The target, the ribonuclease P protein component of a Rhodocyclaceae bacterium: MAENTRFRPGQRLHQASEFSAVFKNRRVLRSRLFDLHWRSSMPGQELQTSRLGLVIPKRLARRAVMRNLMKRIAREAFRHRLVMLPPMDLVLKLARKPALIPGEPGLVHPADKVFRQQLAEEIDALLLSLPGVAAHAVRADAPLKAD

The starting design, a 70-residue minibinder: MLKKMTKEEERRFYQLQSQFFFSYRVFRRALERAAREGSGESAEELEILRRAFRESARAFFEFFQEREEE

Structure prediction before any mutation:
Amino acid sequence: MAENTRFRPGQRLHQASEFSAVFKNRRVLRSRLFDLHWRSSMPGQELQTSRLGLVIPKRLARRAVMRNLMKRIAREAFRHRLVMLPPMDLVLKLARKPALIPGEPGLVHPADKVFRQQLAEEIDALLLSLPGVAAHAVRADAPLKAD
Amino acid sequence: MLKKMTKEEERRFYQLQSQFFFSYRVFRRALERAAREGSGESAEELEILRRAFRESARAFFEFFQEREEE
């Protein structure tokens, strides 16, 4: 009971076929570190809510603490924006090795506050770049909100 | 991996970064205000801010892609 109240299975992509469906849609927003793949509702079948899948390859983030940090930041950013997003399936994929500043080789520590801040803002910026976000946030059929 | 920046590229990087963070925060705050009842920008006003934010974000992130493909 308590585990179910904290668990959000409807917010996650579960099956490989669901991930594949998003990738085959070929719609992607790119940032410095991430590719955000997305698809909207299909004709005749509406999504109830947005869902998130994460792909963080070990070859780009060898340390488990780094991969877990990225997952936590991504899930928090997604949960924070869930009400503002039109229903979509999203796959956030790490596409490049983490770096704090471009062209500066070296170790990026997961505990670095600047790195964490840049990660969080980069992911949030990708989410806010999705089509329909501005219109969905206003909720045009909500008269109390839309003056 | 990205190459080291020249002085001109470094100036451009910080200019793009500053524009990105500014426009991102402006749009984010306006969006959050509109999501609250009884306040905030209209959908049209938000779309104008979103376009400005997307333009700055595109320019900033494309800076990295150009440098990788050299």

The binder laid two helices across a mostly helical site. At its center were the target's Ala125 and Leu128, flanked by acidic Glu121 and Asp124. One end held the target's Arg81, Met84 and Val133, and the other held its Arg32, Arg96 and a loop containing Pro102. All structures and binding outcomes here were computed by a structure prediction model, and none was measured. Each variant was built on the best design so far and compared with it.

The first variant combined Phe27 to Met, Glu32 to Asp and Arg50 to Val, and predicted binding was far weaker. In the starting design, Phe27 rested on the target's Leu128, Glu32 paired with its Arg81, and Arg50 hydrogen-bonded to its backbone at Ser129 and Leu130. Valine's side chain cannot make such bonds, but the variant could not be placed reliably, so the cause remained open.

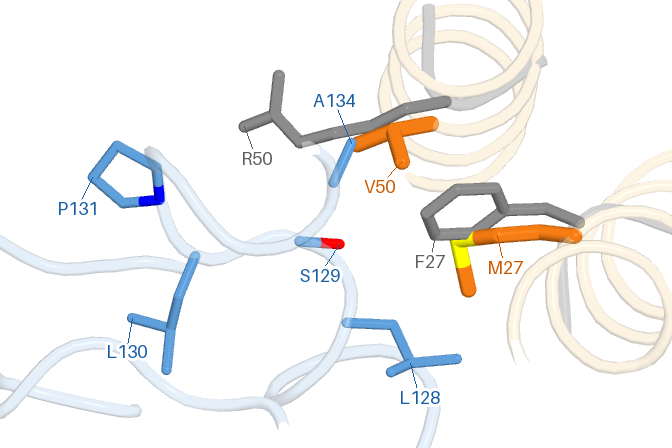
Arg50 to Val and Phe27 to Met, overlaid on the earlier pose near target Leu128, Ser129 and Leu130, with old side chains gray, new ones orange and target residues blue. In every panel, a dashed line is a polar contact in that particular model; some don't hold up in repeat predictions, and the text doesn't count them.

With Lys3 to Ser and Phe21 to Arg, predicted affinity rose. Position 3, in a binder loop, only grazed the target's Gly103 either way. On the first helix, Phe21 had pressed a nonpolar ring against the target's Glu121, whereas arginine formed a salt bridge with it, the likelier source of the gain. Both replacements were carried forward.

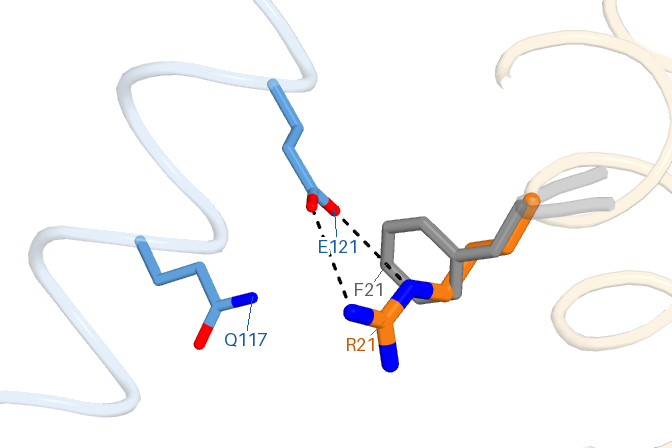
Phe21 to Arg beside target Gln117 and Glu121.

Gln17 to Arg with Glu68 to Leu scored about the same and was not kept. Arg17 found no lasting partner. Leu68 still lay against the target's Arg96 but gave up the salt bridge, suggesting that this charge pair was dispensable.

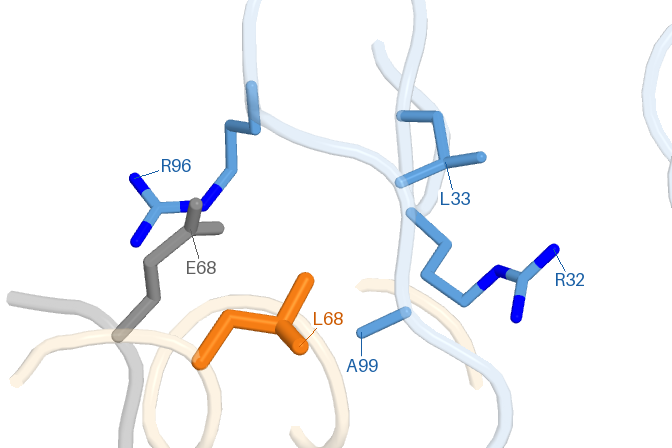
Glu68 to Leu near target Arg32 and Arg96, with the old binder overlaid on the new pose.

Met1 to Ile with Arg21 to His was computed to be highly unfavorable, and no dependable pose emerged. Met1 had made no stable contact, so suspicion fell on position 21, where a shorter, mostly neutral histidine would pair poorly with the target's Glu121. Yet uncharged phenylalanine had been workable there, so lost charge did not explain the size of the drop.

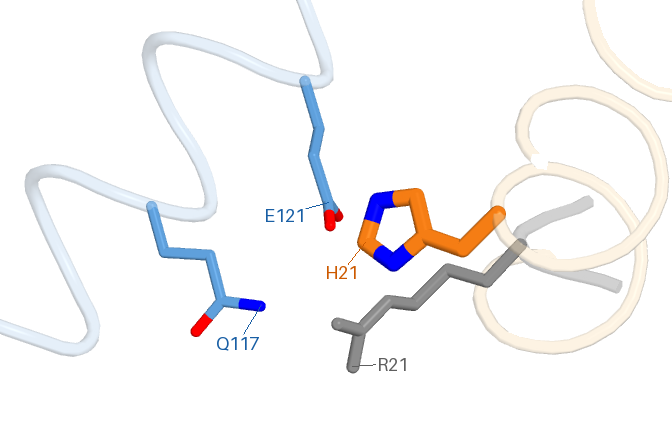
Arg21 to His, overlaid on the earlier pose beside target Gln117 and Glu121.

Phe27 to Tyr, Arg28 to Ile and Arg54 to Lys together scored far below the best design so far. Tyr27 added a hydrogen bond to the backbone of the target's Leu128, Ile28 lay against its Arg81 and Leu128, and position 54 stayed marginal. However, the binder's Tyr24 and Leu31 lost their packing on target Ala125 and Ala137, respectively. The new bond may have come at the expense of the surrounding fit.

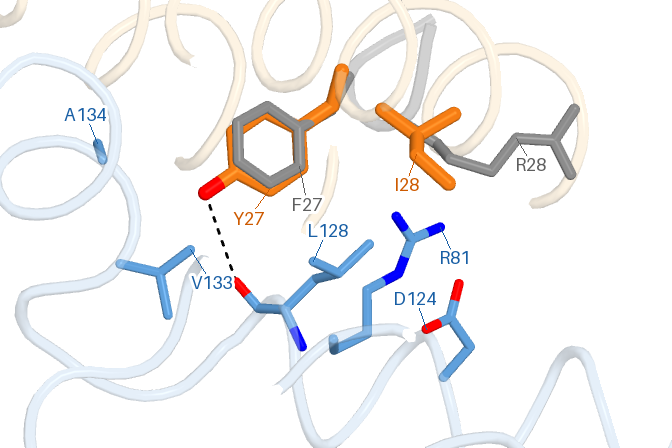
Arg28 to Ile and Phe27 to Tyr near target Arg81, Asp124 and Leu128.

Arg28 to Ser with Arg50 to Gln made predicted binding far stronger. Ser28 hydrogen-bonded to the target's Arg81, replacing a long, positive side chain near that positive residue. On the second helix, Gln50 bonded to the target backbone at Leu128 and Leu130, where arginine had reached Ser129. The binder's Glu32 and Arg36 also gained hydrogen bonds to target His80, and its Arg54 to target Leu130. Less bulk and charge probably let this end settle more closely. Both replacements were kept, though their contributions could not be separated.

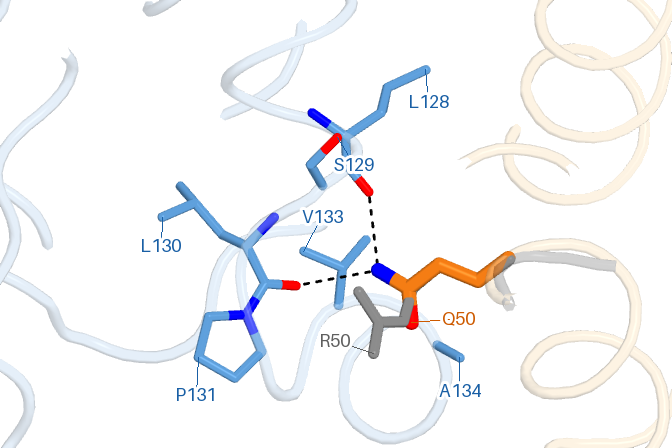
Arg50 to Gln alongside target Leu128, Ser129 and Leu130.

Predicted affinity fell sharply with Phe27 to Tyr, Leu31 to Asn and Glu32 to Tyr. Leu31 had covered the target's nonpolar Met84 and Val133, and asparagine left them for Arg81 and Leu128. Tyr32 stayed on target Met84 but lost glutamate's links to His80 and Arg81. Tyr27 bonded to the target backbone at Ala134, apparently too little to offset those losses.

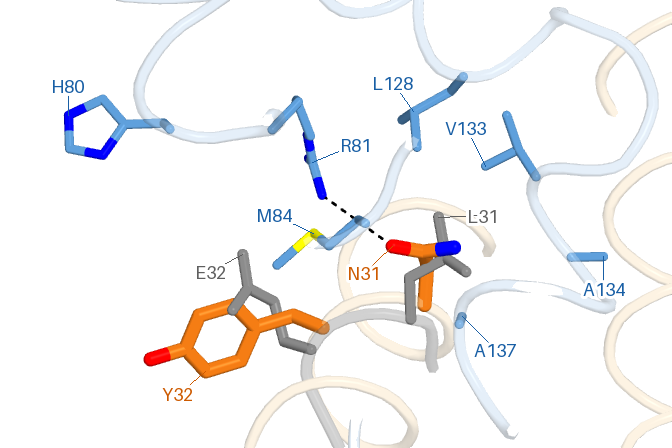
Leu31 to Asn and Glu32 to Tyr among target His80, Arg81, Met84 and Val133.

The variant with Phe13 to Tyr, Phe64 to Gln and Gln65 to Arg was superior by the score. Tyr13 extended its packing from the target's Pro102 to Ile101, while Gln64 left Pro102 and hydrogen-bonded to target Arg32. Gln65 had hardly reached the target, but arginine bonded to its backbone at Arg30 and Ser31, despite the like charge of its nearby Arg96. The binder's Glu68 also gained a salt bridge to target Arg32. This polar edge seemed to suit hydrogen-bonding partners, and all three replacements were carried forward.

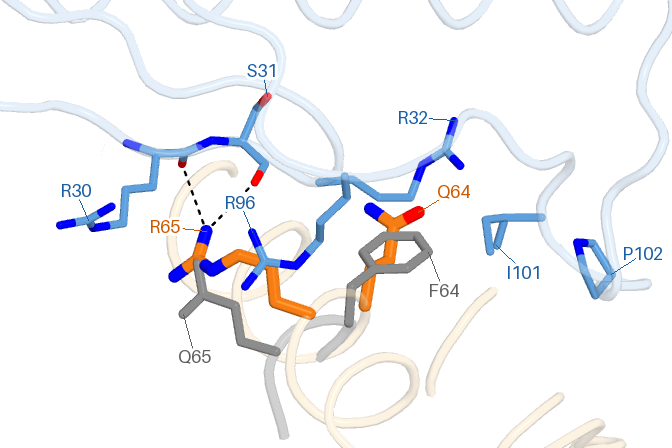
Gln65 to Arg and Phe64 to Gln near target Arg30, Ser31, Arg32 and Arg96.

Glu32 to Met with Ala35 to Val left predicted binding essentially unchanged. Methionine surrendered the polar links to the target's His80 and Arg81, while the larger valine added contact with its Val83. A loss and a gain may have cancelled, and neither replacement was retained.

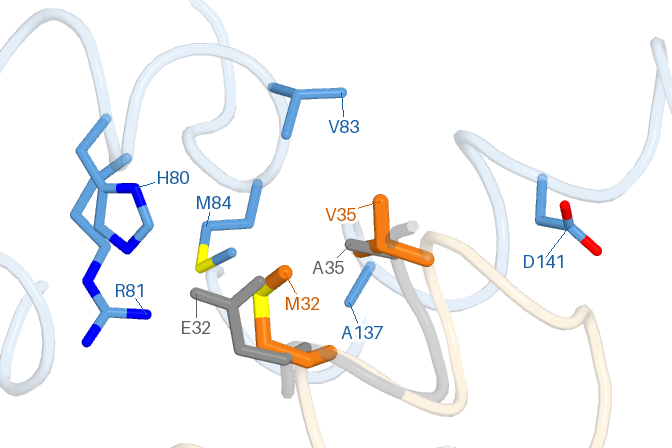
Ala35 to Val and Glu32 to Met beside target His80, Arg81, Val83 and Met84.

Ser3 to Lys with Ala35 to Val scored level with the best design so far and was set aside. Lys3 had no regular partner. Valine again reached the target's Val83 but left Met84, and the binder's hydrogen bonds to target His80 disappeared. Even with Glu32 present, extra bulk at position 35 brought no evident benefit.

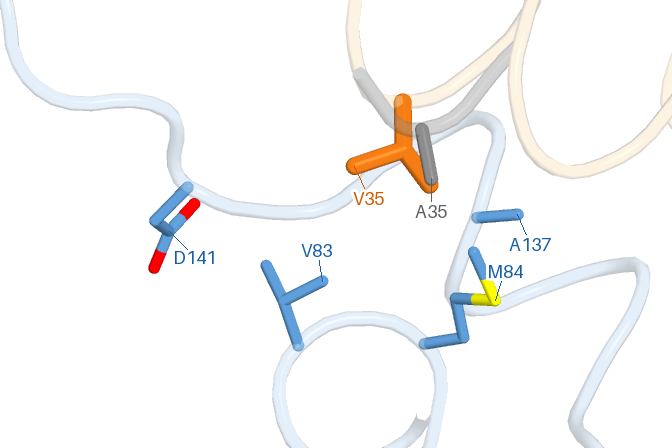
Ala35 to Val near target Val83, Met84 and Ala137.

Leu31 to Lys with Phe61 to Val was far inferior by the score and yielded no trustworthy pose. Leu31 had sat on the target's Met84 and Val133, and Phe61 had spanned its Ser31, Glu122 and Ala125. Putting a charge on the first patch or shrinking the cover over the second could each have been responsible.

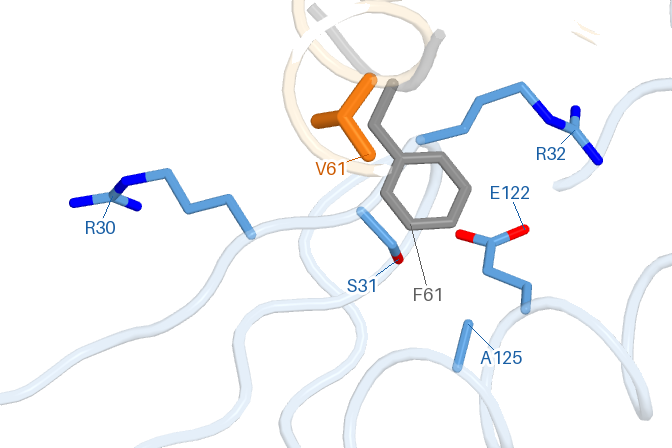
Phe61 to Val, overlaid on the earlier pose near target Ser31, Glu122 and Ala125.

Predicted affinity held steady with Gln50 to His and Gln64 to Leu. His50 kept the backbone bond to the target's Leu128, lost the one to Leu130, and leaned on Val133 and Ala134. Leu64 traded the hydrogen bond to target Arg32 for packing on Ile101 and Pro102. Nonpolar contact seemed able to stand in for polar contact here, but the variant was not adopted.

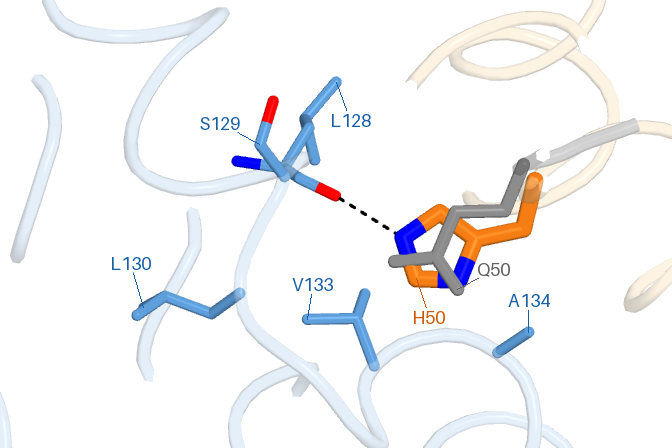
Gln50 to His beside target Leu128, Leu130, Val133 and Ala134.

Tyr24 to Lys with Phe53 to Leu made little difference to predicted binding. Lysine replaced the hydrogen bond to the target's Asp124 with a salt bridge and still lay along Leu128, though near positive Arg81. Leu53 held target Leu128 but lost the ring's reach to Ala125 and Ser129. Keeping Leu128 covered may have made the pair tolerable. Neither was kept.

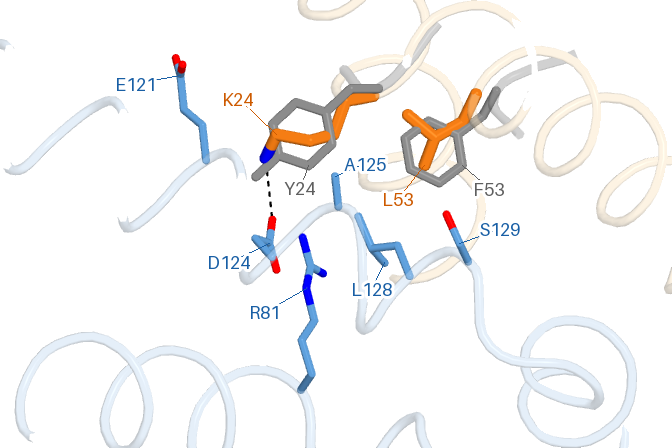
Tyr24 to Lys and Phe53 to Leu around target Asp124, Ala125 and Leu128.

Ser28 to Leu with Leu46 to His was computed to be unfavorable. His46 kept contact with the target's Ala134 and added Val138, but Leu28 could not reproduce serine's hydrogen bond to target Arg81. The binder's Glu32 also lost its hold on target His80, Arg81 and Met84, suggesting that bulk at position 28 disturbed the next helical turn.

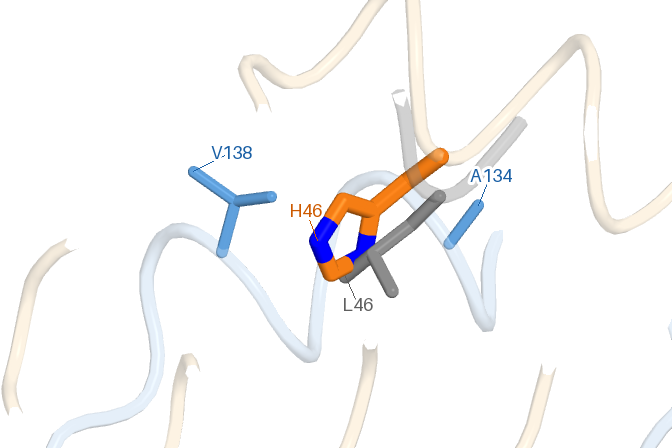
Leu46 to His next to target Ala134 and Val138.

Tyr24 to Trp, Glu32 to Pro and Phe61 to Tyr gave much weaker predicted binding, with no credible placement on the target. Proline tends to break helices, making position 32 a natural suspect. Tryptophan also removed the hydroxyl that could bond to the target's Asp124, and Tyr61 added one where phenylalanine had packed against its Glu122 and Ala125.

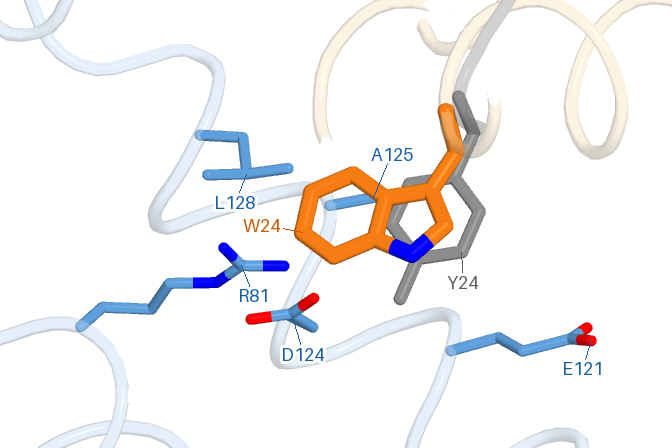
Tyr24 to Trp, overlaid on the earlier pose near target Asp124 and Leu128.

Leu2 to Phe with Tyr14 to Arg scored on a par with the best design so far and was dropped. Neither original residue had engaged the target consistently. Phe2 merely brushed its Glu104 and Arg14 stayed unpaired, as befitted positions outside the main interface.

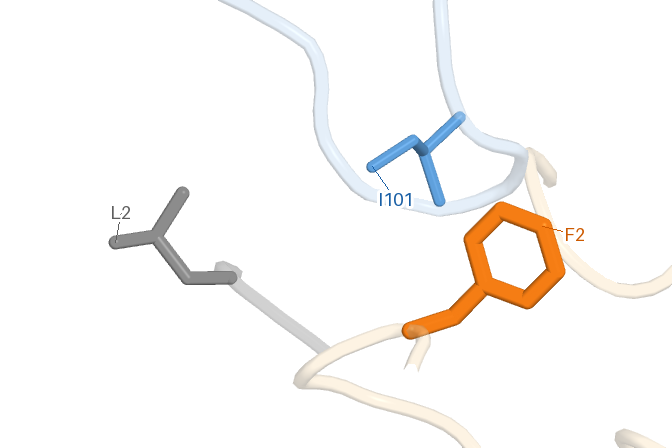
Leu2 to Phe with target Ile101, the old binder overlaid on the new pose.

After Tyr13 to Lys and Glu32 to Asp, predicted affinity was about the same, and neither was retained. Lys13 exchanged packing on the target's Ile101 and Pro102 for a salt bridge with its Glu104. The shorter Asp32 kept only the bridge to target Arg81. This hinted that aspartate was not the first variant's main problem, although the surrounding design had since changed.

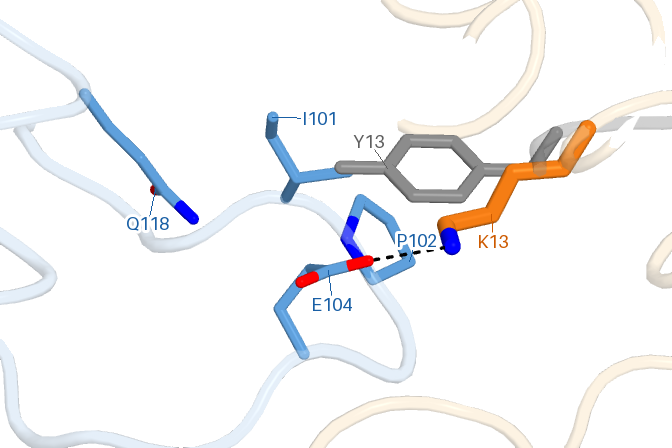
Tyr13 to Lys near target Ile101, Pro102 and Glu104.

Arg21 to Lys with Arg54 to Leu was computed to be neutral and was not kept. Lysine preserved the salt bridge to the target's Glu121, so either long, positive side chain appeared to serve. Leu54 still rested on target Ser129 without arginine's backbone hydrogen bonds, implying that those were not essential.

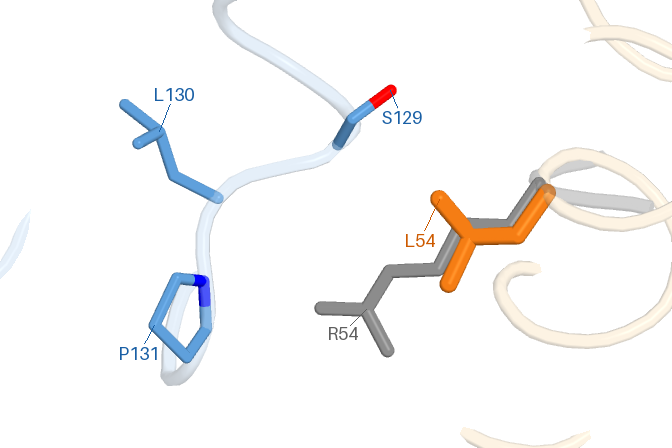
Arg54 to Leu beside target Ser129, Leu130 and Pro131.

The best design overall was the eighth variant, with far stronger predicted binding than the start. It carried Lys3 to Ser, Phe13 to Tyr, Phe21 to Arg, Arg28 to Ser, Arg50 to Gln, Phe64 to Gln and Gln65 to Arg, and its interface was modelled with confidence.

Its sequence: MLSKMTKEEERRYYQLQSQFRFSYRVFSRALERAAREGSGESAEELEILQRAFRESARAFFEFQREREEE

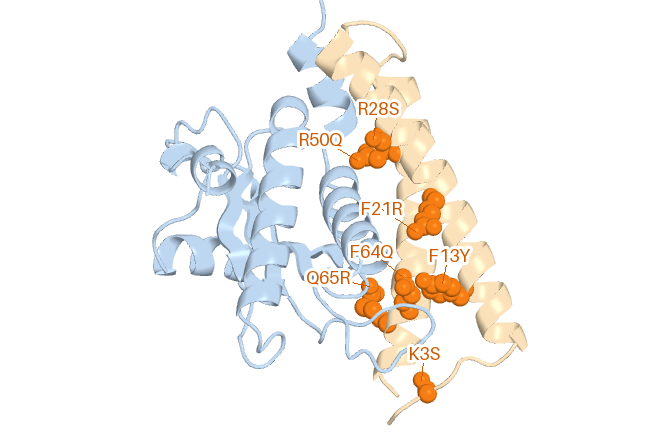
The final complex, with the target pale blue, the binder pale orange and side chains that differ from the start as orange spheres.

Against this target, the predictions favored a nonpolar core: binder Phe27 and Phe53 on the target's Leu128, Leu31 on its Met84 and Val133, and Phe61 on its Ala125. Around that core they favored matched polar partners: a long, positive residue at binder position 21 for target Glu121, a hydrogen-bond donor at 24 for Asp124, and a small polar residue at 28 for Arg81. Donors at positions 50 and 65 suited exposed target backbone, while 13, 54 and 64 accepted quite different side chains.

The predictions argued against bulk at 28, histidine at 21, polar residues at 31 and proline within the first helix. Every variant that altered Phe27, Leu31 or Phe61 scored far lower, sometimes despite new hydrogen bonds. Because replacements always came in groups, these assignments remained inferences, but the designs predicted to bind best kept that core intact and refined the polar contacts around it.